Designing a minibinder against cytokinin riboside 5'-monophosphate phosphoribohydrolase

How do you cover a row of greasy aromatic rings while also accommodating the charged side chains and exposed backbone beside them? That is the problem at this site on cytokinin riboside 5'-monophosphate phosphoribohydrolase from the Bacteroidota/Chlorobiota group. Every structure and binding outcome here is computed, and none is measured.

Here is the target: MCYYYFFLKELNKRIAVFCASSRKTQELYLTEAYNLGAEIARRGDVLVFGAGSTGLMGSLSDGALAAGGKVIGIIPSFMMELEWGRNDLYRLEITNSMEERKERMIDGSDAIVVLPGGNGTMDEFYQVLTMKRLGQYLNPIVVVNVNGFYDSWVEFMQHTVRENFMSEEHMTMFTVVNSPGEVYDAINNSPTWDTDSINRARL

And here is our starting binder, 79 residues long: NRRRRREVEDRAVAILAADPEFDRDLRRLMAARERERGRGASRDSPEVRELRARLRELYVRIMRASPDGEEIARFLREQ

A model of the two together, with the target as the first chain:
Amino acid sequence: MCYYYFFLKELNKRIAVFCASSRKTQELYLTEAYNLGAEIARRGDVLVFGAGSTGLMGSLSDGALAAGGKVIGIIPSFMMELEWGRNDLYRLEITNSMEERKERMIDGSDAIVVLPGGNGTMDEFYQVLTMKRLGQYLNPIVVVNVNGFYDSWVEFMQHTVRENFMSEEHMTMFTVVNSPGEVYDAINNSPTWDTDSINRARL
Amino acid sequence: NRRRRREVEDRAVAILAADPEFDRDLRRLMAARERERGRGASRDSPEVRELRARLRELYVRIMRASPDGEEIARFLREQ
Repeated sequence: MCYYYFFLKELNKRIAVFCASSRKTQELYLTEAYNLGAEIARRGDVLVFGAGSTGLMGSLSDGALAAGGKVIGIIPSFMMELEWGRNDLYRLEITNSMEERKERMIDGSDAIVVLPGGNGTMDEFYQVLTMKRLGQYLNPIVVVNVNGFYDSWVEFMQHTVRENFMSEEHMTMFTVVNSPGEVYDAINNSPTWDTDSINRARL
Repeated sequence: NRRRRREVEDRAVAILAADPEFDRDLRRLMAARERERGRGASRDSPEVRELRARLRELYVRIMRASPDGEEIARFLREQ
């Protein structure tokens, strides 16, 4: 019987989302971020994000909170003012560095979801991709290709395979979807990534 | 509020324990966790992760099929 109560305490997945906080982005990106946040909350899962209140981060967390979800923000102390860090979250974790922020967002997550963004989002994305390549992260990574934002990136990644900087197996480390509504199916159907996968992918 | 949560948890446990598939998979999960903790593992293995995912899916299905299950699940989620 104690096993059942343990399960009830561990019921919620932790979904970490990488996205931008920049203003003046297209309304479509903001709407899709809102919808992702709402979907995570409706599933009874916990949103983990960068704690920013603007741009896609703001819309994402608004969607989750509006749907009654638990939201954890992780942000370095020096960035609270720069990104106007939210104080209305289920939990706010203050870190001492960008490295610590990324580590805490990734560690303990059941999946990573990547929305459109700039170099800060790409930095977070490539860190978890590198970790997965090295066997330090084994859970699903889902890229949400809103309005074709990632089309050129997908072509670039295919080019790295053609040039033998990555293998075909490395392309299975992530799944590309077109909308927030496809994220959970992608998480559930994600290929296994383990030590055997790493060995097969080695160039 | 703690007493109320416990009463709701007890109701959920009664429903879940009556399902043989859930009971079997929960026992598998706990056995896998115990083996991995004995080996010093600090991260969930693919086996543990898969079992957790299946149990979460079973939980949703079982609670939806139960007369009071959706109300119970909503209460526990909001805690």

Binder helices 1 and 2 lie against the target's aromatic helix, around Y3, Y4, Y5 and F7. Helix 3 reaches target F7 and L11, and helix 4 reaches target L8 and G44. Each trial edits the best design so far, which we call the template.

1. We begin with L26F and R56S. Binder L26 rests on target Y3 and Y4, while binder R56 hydrogen-bonds to the backbone of target E10 and L11, pairs with D110 and lies near K13. The variant scores below the template and cannot be placed reliably, so contacts do not tell us which edit is responsible.

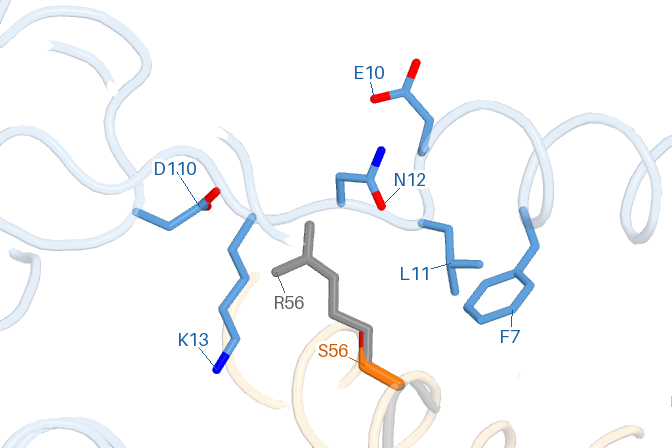
R56S on the earlier pose near target E10, L11, K13 and D110, with the old side chain gray, the new one orange and target residues blue. The close-ups each come from a single predicted structure, whose polar contacts are dashed; the description keeps to bonds found in a majority of the models.

2. Next come F22W, L26I and R56Q, revisiting those positions and adding binder F22, which lies against target Y4 and F7. Predicted affinity falls. No dependable arrangement emerges; reshaping the side chains around target Y4 may spoil their fit.

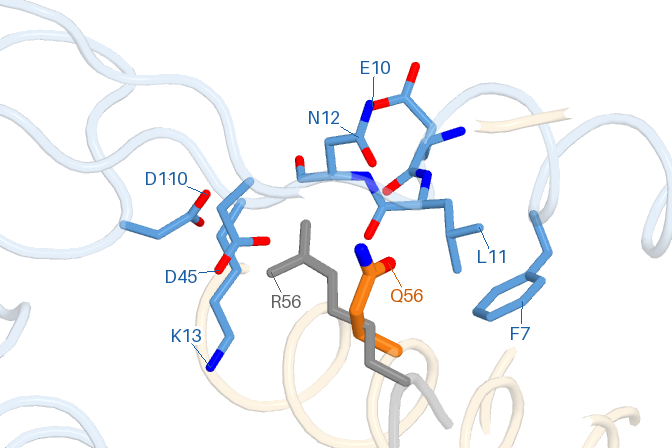
R56Q on the earlier pose, near target E10, L11, K13 and D110.

3. E9H changes a residue touching target Y5 and L8, and F22M replaces the ring beside target Y4 and F7. Together they are expected to hurt. The binding geometry becomes uncertain, and the loss of ring-to-ring contact is one possible cause.

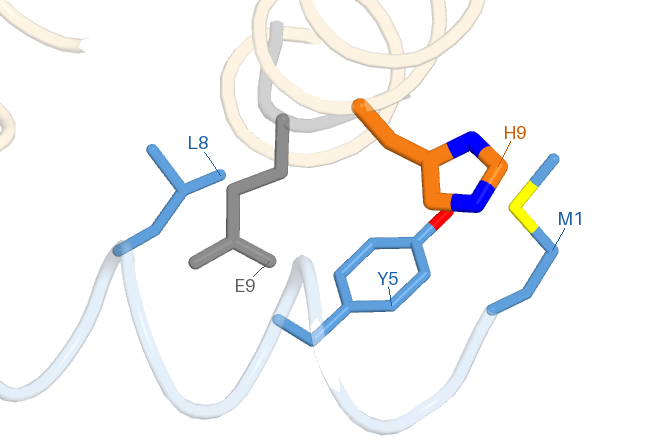
E9H on the earlier pose, beside target M1, Y5 and L8.

4. Now take D23L and L55G. Binder D23 hydrogen-bonds to target Y4, and binder L55 touches target F7. The pair is predicted to destabilize the complex, leaving no trustworthy placement. Leucine cannot make that hydrogen bond, and glycine removes packing surface and tends to loosen helices, so either could contribute.

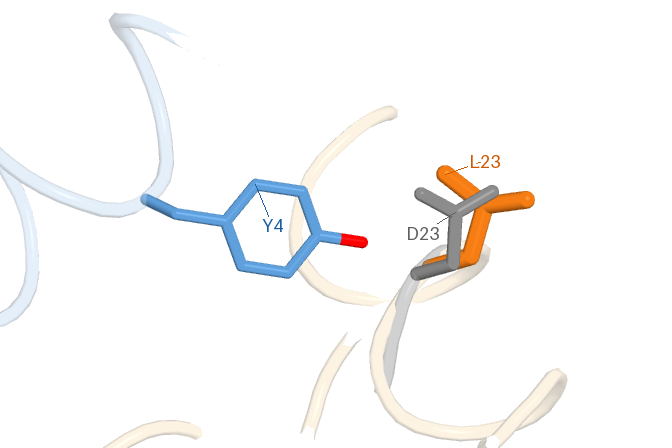
D23L on the earlier pose, beside target Y4.

5. In helix 1, A12L enlarges a residue that grazes target L8, while L16V shortens one resting on target Y4. This design is predicted to bind worse. Its position is unresolved, so crowding at one spot or a gap at the other remains conjecture.

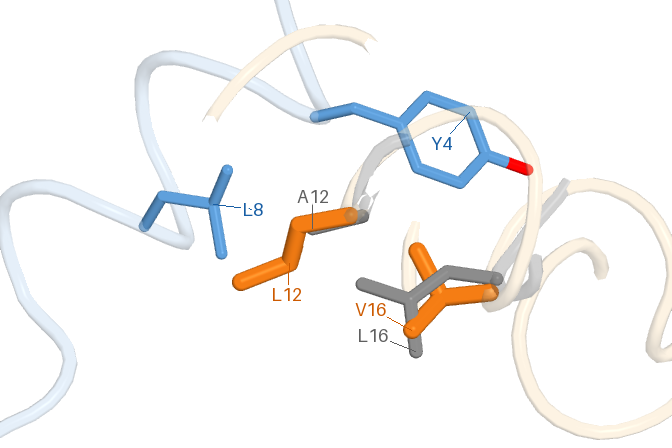
L16V and A12L on the earlier pose, with target Y4 and L8.

6. L55F comes alone, replacing a leucine that sits against target F7. Predicted affinity falls, and the binder has no convincing placement. Perhaps the larger, stiffer ring does not fit the space that leucine fills.

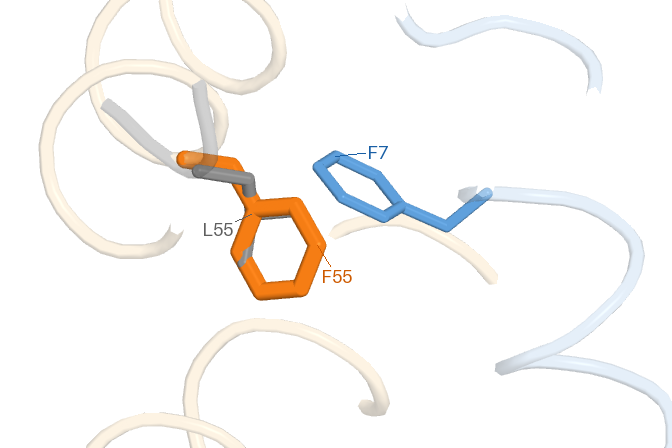
L55F on the earlier pose, beside target F7.

7. R56V also comes alone. Recall that this arginine bonds to target backbone and D110, but sits near the target's positive K13. The variant scores far above the template and replaces it. The binder shifts, setting V56 against target F7 and G44. Binder S42, R43 and D44 now reach target N189, D185 and R43, respectively, while binder Q79 loses its bond to target K70. A compact hydrophobic group probably suits this seat. The polar serine and glutamine tried earlier came with other edits, so they are imperfect comparisons.

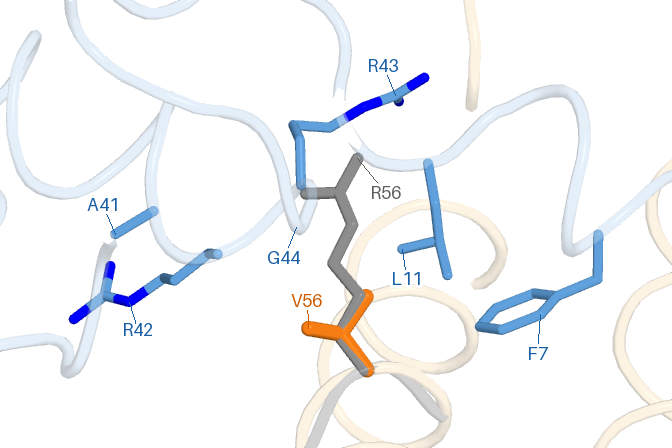
R56V, with the old binder laid onto the new pose, near target F7, R43 and G44.

8. Now we combine A53I, R74N and R77T. Binder A53 and R74 only brush target R42 and Y90, respectively; binder R77 bonds to target Y90 and touches N12, V46 and the positive K70. The set is predicted to stabilize the complex, and all three carry forward. Binder I53 leans on target R42, binder N74 and T77 both hydrogen-bond to target K70, and T77 also bonds to target N12 and R14. Offering the lysine neutral partners plausibly relieves repulsion, though no edit is isolated.

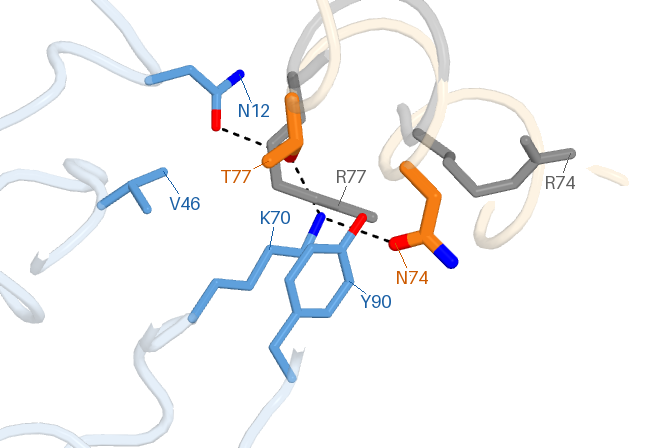
R77T and R74N beside target N12, V46, K70 and Y90.

9. Consider R5K, F22P and L76N. Binder R5 and L76 skim target L8, the latter also N12, while binder F22 meets target Y4 and F7. Predicted affinity falls sharply, with no reliable docking. Proline both removes the ring and can disturb a helix, making it a suspect, though unproven.

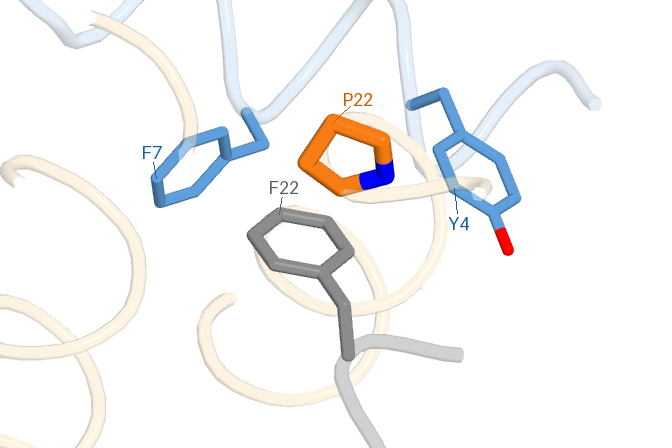
F22P on the earlier pose, beside target Y4 and F7.

10. A12L returns with R27Y and D44S. Binder A12 now rests on target L8, binder R27 has no consistent partner, and binder D44 grazes target R43 and D185. The result scores far below the template, and its placement is uncertain. Both trials containing A12L lose ground, which suggests limited room there without establishing it.

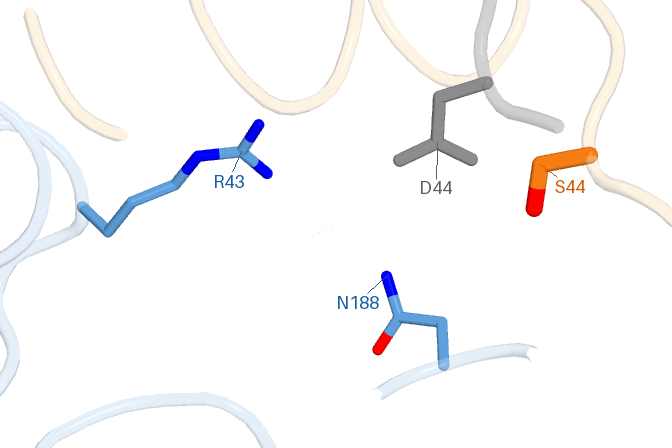
D44S near target R43 and N188.

11. A17I enlarges an alanine that touches target Y4. Predicted binding is about the same, so the template stays. The isoleucine reaches target M1 as well as Y4, but covering a possibly mobile chain end may be worth little.

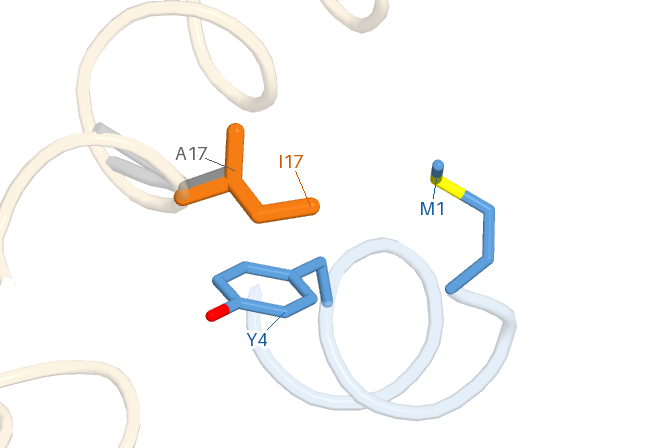
A17I beside target M1 and Y4.

12. In helix 3 we try R52F and V60R. Binder R52 forms a salt bridge with target E10 and bonds to the backbone of target E10 and R43; binder V60 makes no lasting contact. Predicted affinity rises, and this becomes the template. F52 lies against target F7, E10 and R43, while R60 hydrogen-bonds to the backbone of target A41 and G68. The pair seems to extend the hydrophobic patch and add a polar anchor, but we cannot divide the credit.

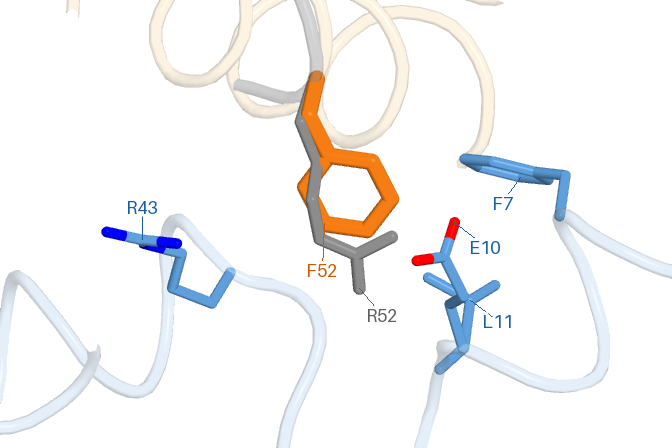
R52F among target F7, E10, L11 and R43.

13. R43L changes a binder loop arginine in light contact with target D185 and N189. It scores level with the template and is not kept. The leucine finds no regular partner, suggesting that this side chain contributes little.

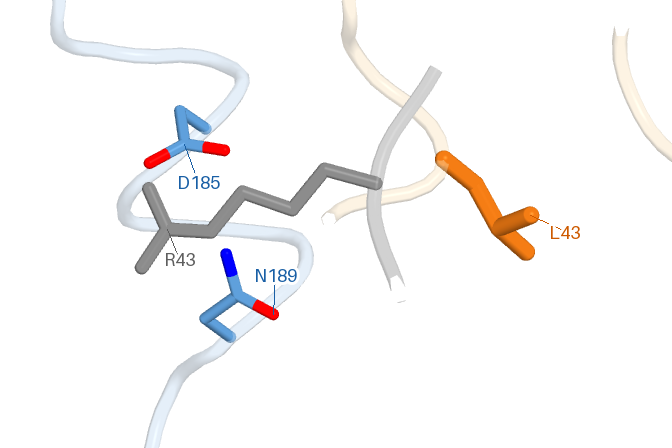
Binder edit R43L near target D185 and N189.

14. Next are D10E and Y59F. Binder D10 hydrogen-bonds to target Y5, and binder Y59 covers target F7, L8 and L11. The variant is predicted to bind worse. The longer glutamate loses the bond and only brushes target Y5, while the phenylalanine keeps target F7 and L11 but loses L8. Either loss could explain the result, even though both edits are chemically conservative.

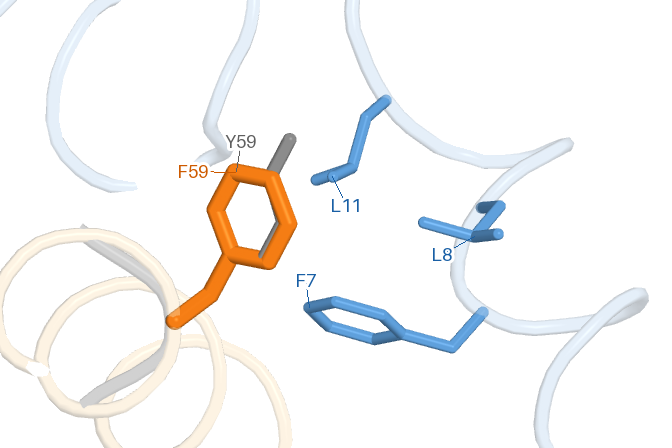
Y59F beside target F7, L8 and L11.

15. F22E, L26F and F52I arrive together. Binder F22 and L26 between them contact target Y3, Y4 and F7, and binder F52 meets target F7, E10 and R43. These edits are expected to hurt badly. No credible complex emerges; placing a charge among aromatic rings may be costly, although the other edits could matter too.

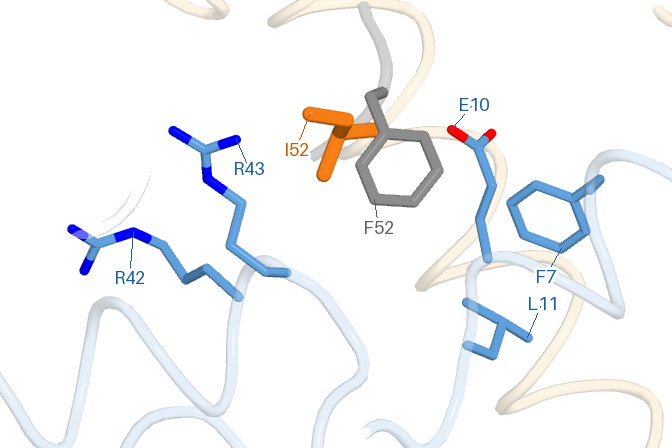
F52I on the earlier pose, near target F7, E10 and R43.

16. L16T, F22L and I53V each trim a side chain: the first touches target Y4, the second Y4 and F7, the third R42. Predicted affinity falls steeply, and the binder's position is unclear. Losing hydrophobic surface in several places at once is a plausible reason.

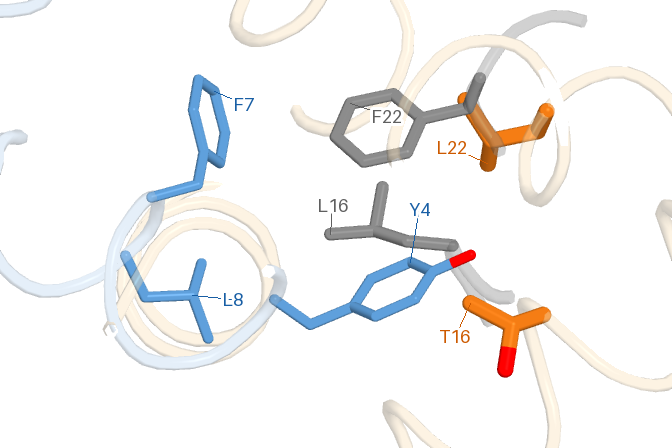
F22L and L16T on the earlier pose, with target Y4, F7 and L8.

17. R27Y now appears alone, at an arginine that just reaches target Y3. Predicted affinity hardly moves, and we keep the template. The tyrosine settles against target Y3, and binder E34 gains a hydrogen bond to that residue. The contacts do not explain why these additions bring no gain.

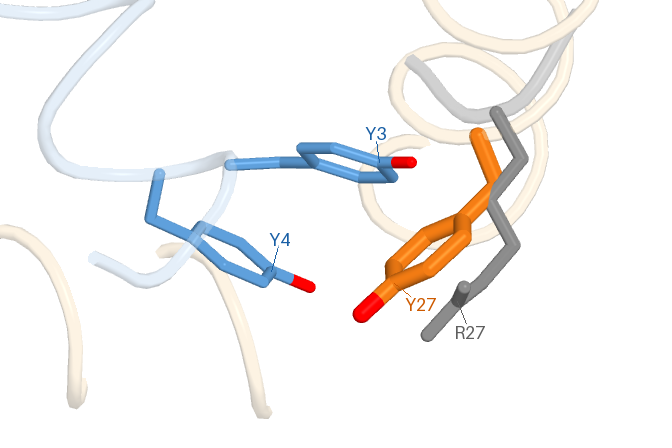
R27Y beside target Y3 and Y4.

18. L16W enlarges a leucine on target Y4, and F52Y adds a hydroxyl to the ring against target F7, E10 and R43. The pair is predicted to bind far worse. Yet W16 spans target Y4, F7, L8 and L11, and Y52 adds bonds to the backbone of target E10 and R43. Binder E9 does lose target Y5, but that hardly explains so large a drop. Crowding or the cost of burying a hydroxyl might.

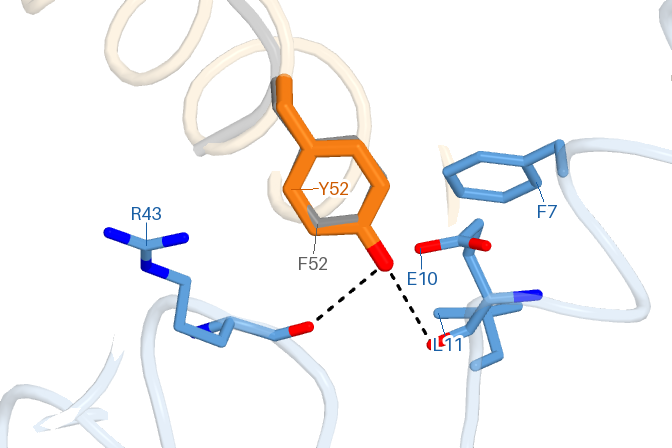
F52Y among target F7, E10, L11 and R43.

The best design is therefore the template from trial 12, carrying R52F, A53I, R56V, V60R, R74N and R77T. It is predicted to bind far better than the start, with a confidently modelled interface.

Here is its sequence: NRRRRREVEDRAVAILAADPEFDRDLRRLMAARERERGRGASRDSPEVRELFIRLVELYRRIMRASPDGEEIANFLTEQ

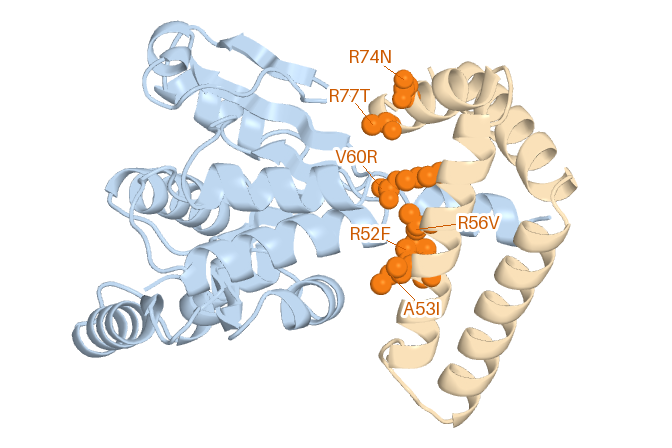
The whole final complex, with the target pale blue, the binder pale orange and side chains that differ from the start as orange spheres.

So what does this target want? The predictions favor closely fitted hydrophobic cover for its aromatic helix. Binder V13, L16, A17, F22 and L26 surround target Y4, while binder F22, F52, L55, V56 and Y59 surround target F7. The clearest single lesson is a compact hydrophobic residue at binder position 56.

Around that core, they favor short acids at binder positions 10 and 23 to bond with target Y5 and Y4. With evidence from grouped edits, they also favor isoleucine at 53 against target R42, arginine at 60 reaching target backbone, and neutral hydrogen-bonding residues at 74 and 77 beside target K70.

They disfavor phenylalanine at binder position 55 and, less certainly, arginines near the target's lysines. Every variant altering binder A12, L16, F22 or L26 scores below its template, though always with several edits at once, so those residues are safest left alone. Changes at binder positions 17, 27 and 43 make little predicted difference, a reminder that an added contact need not improve the fit.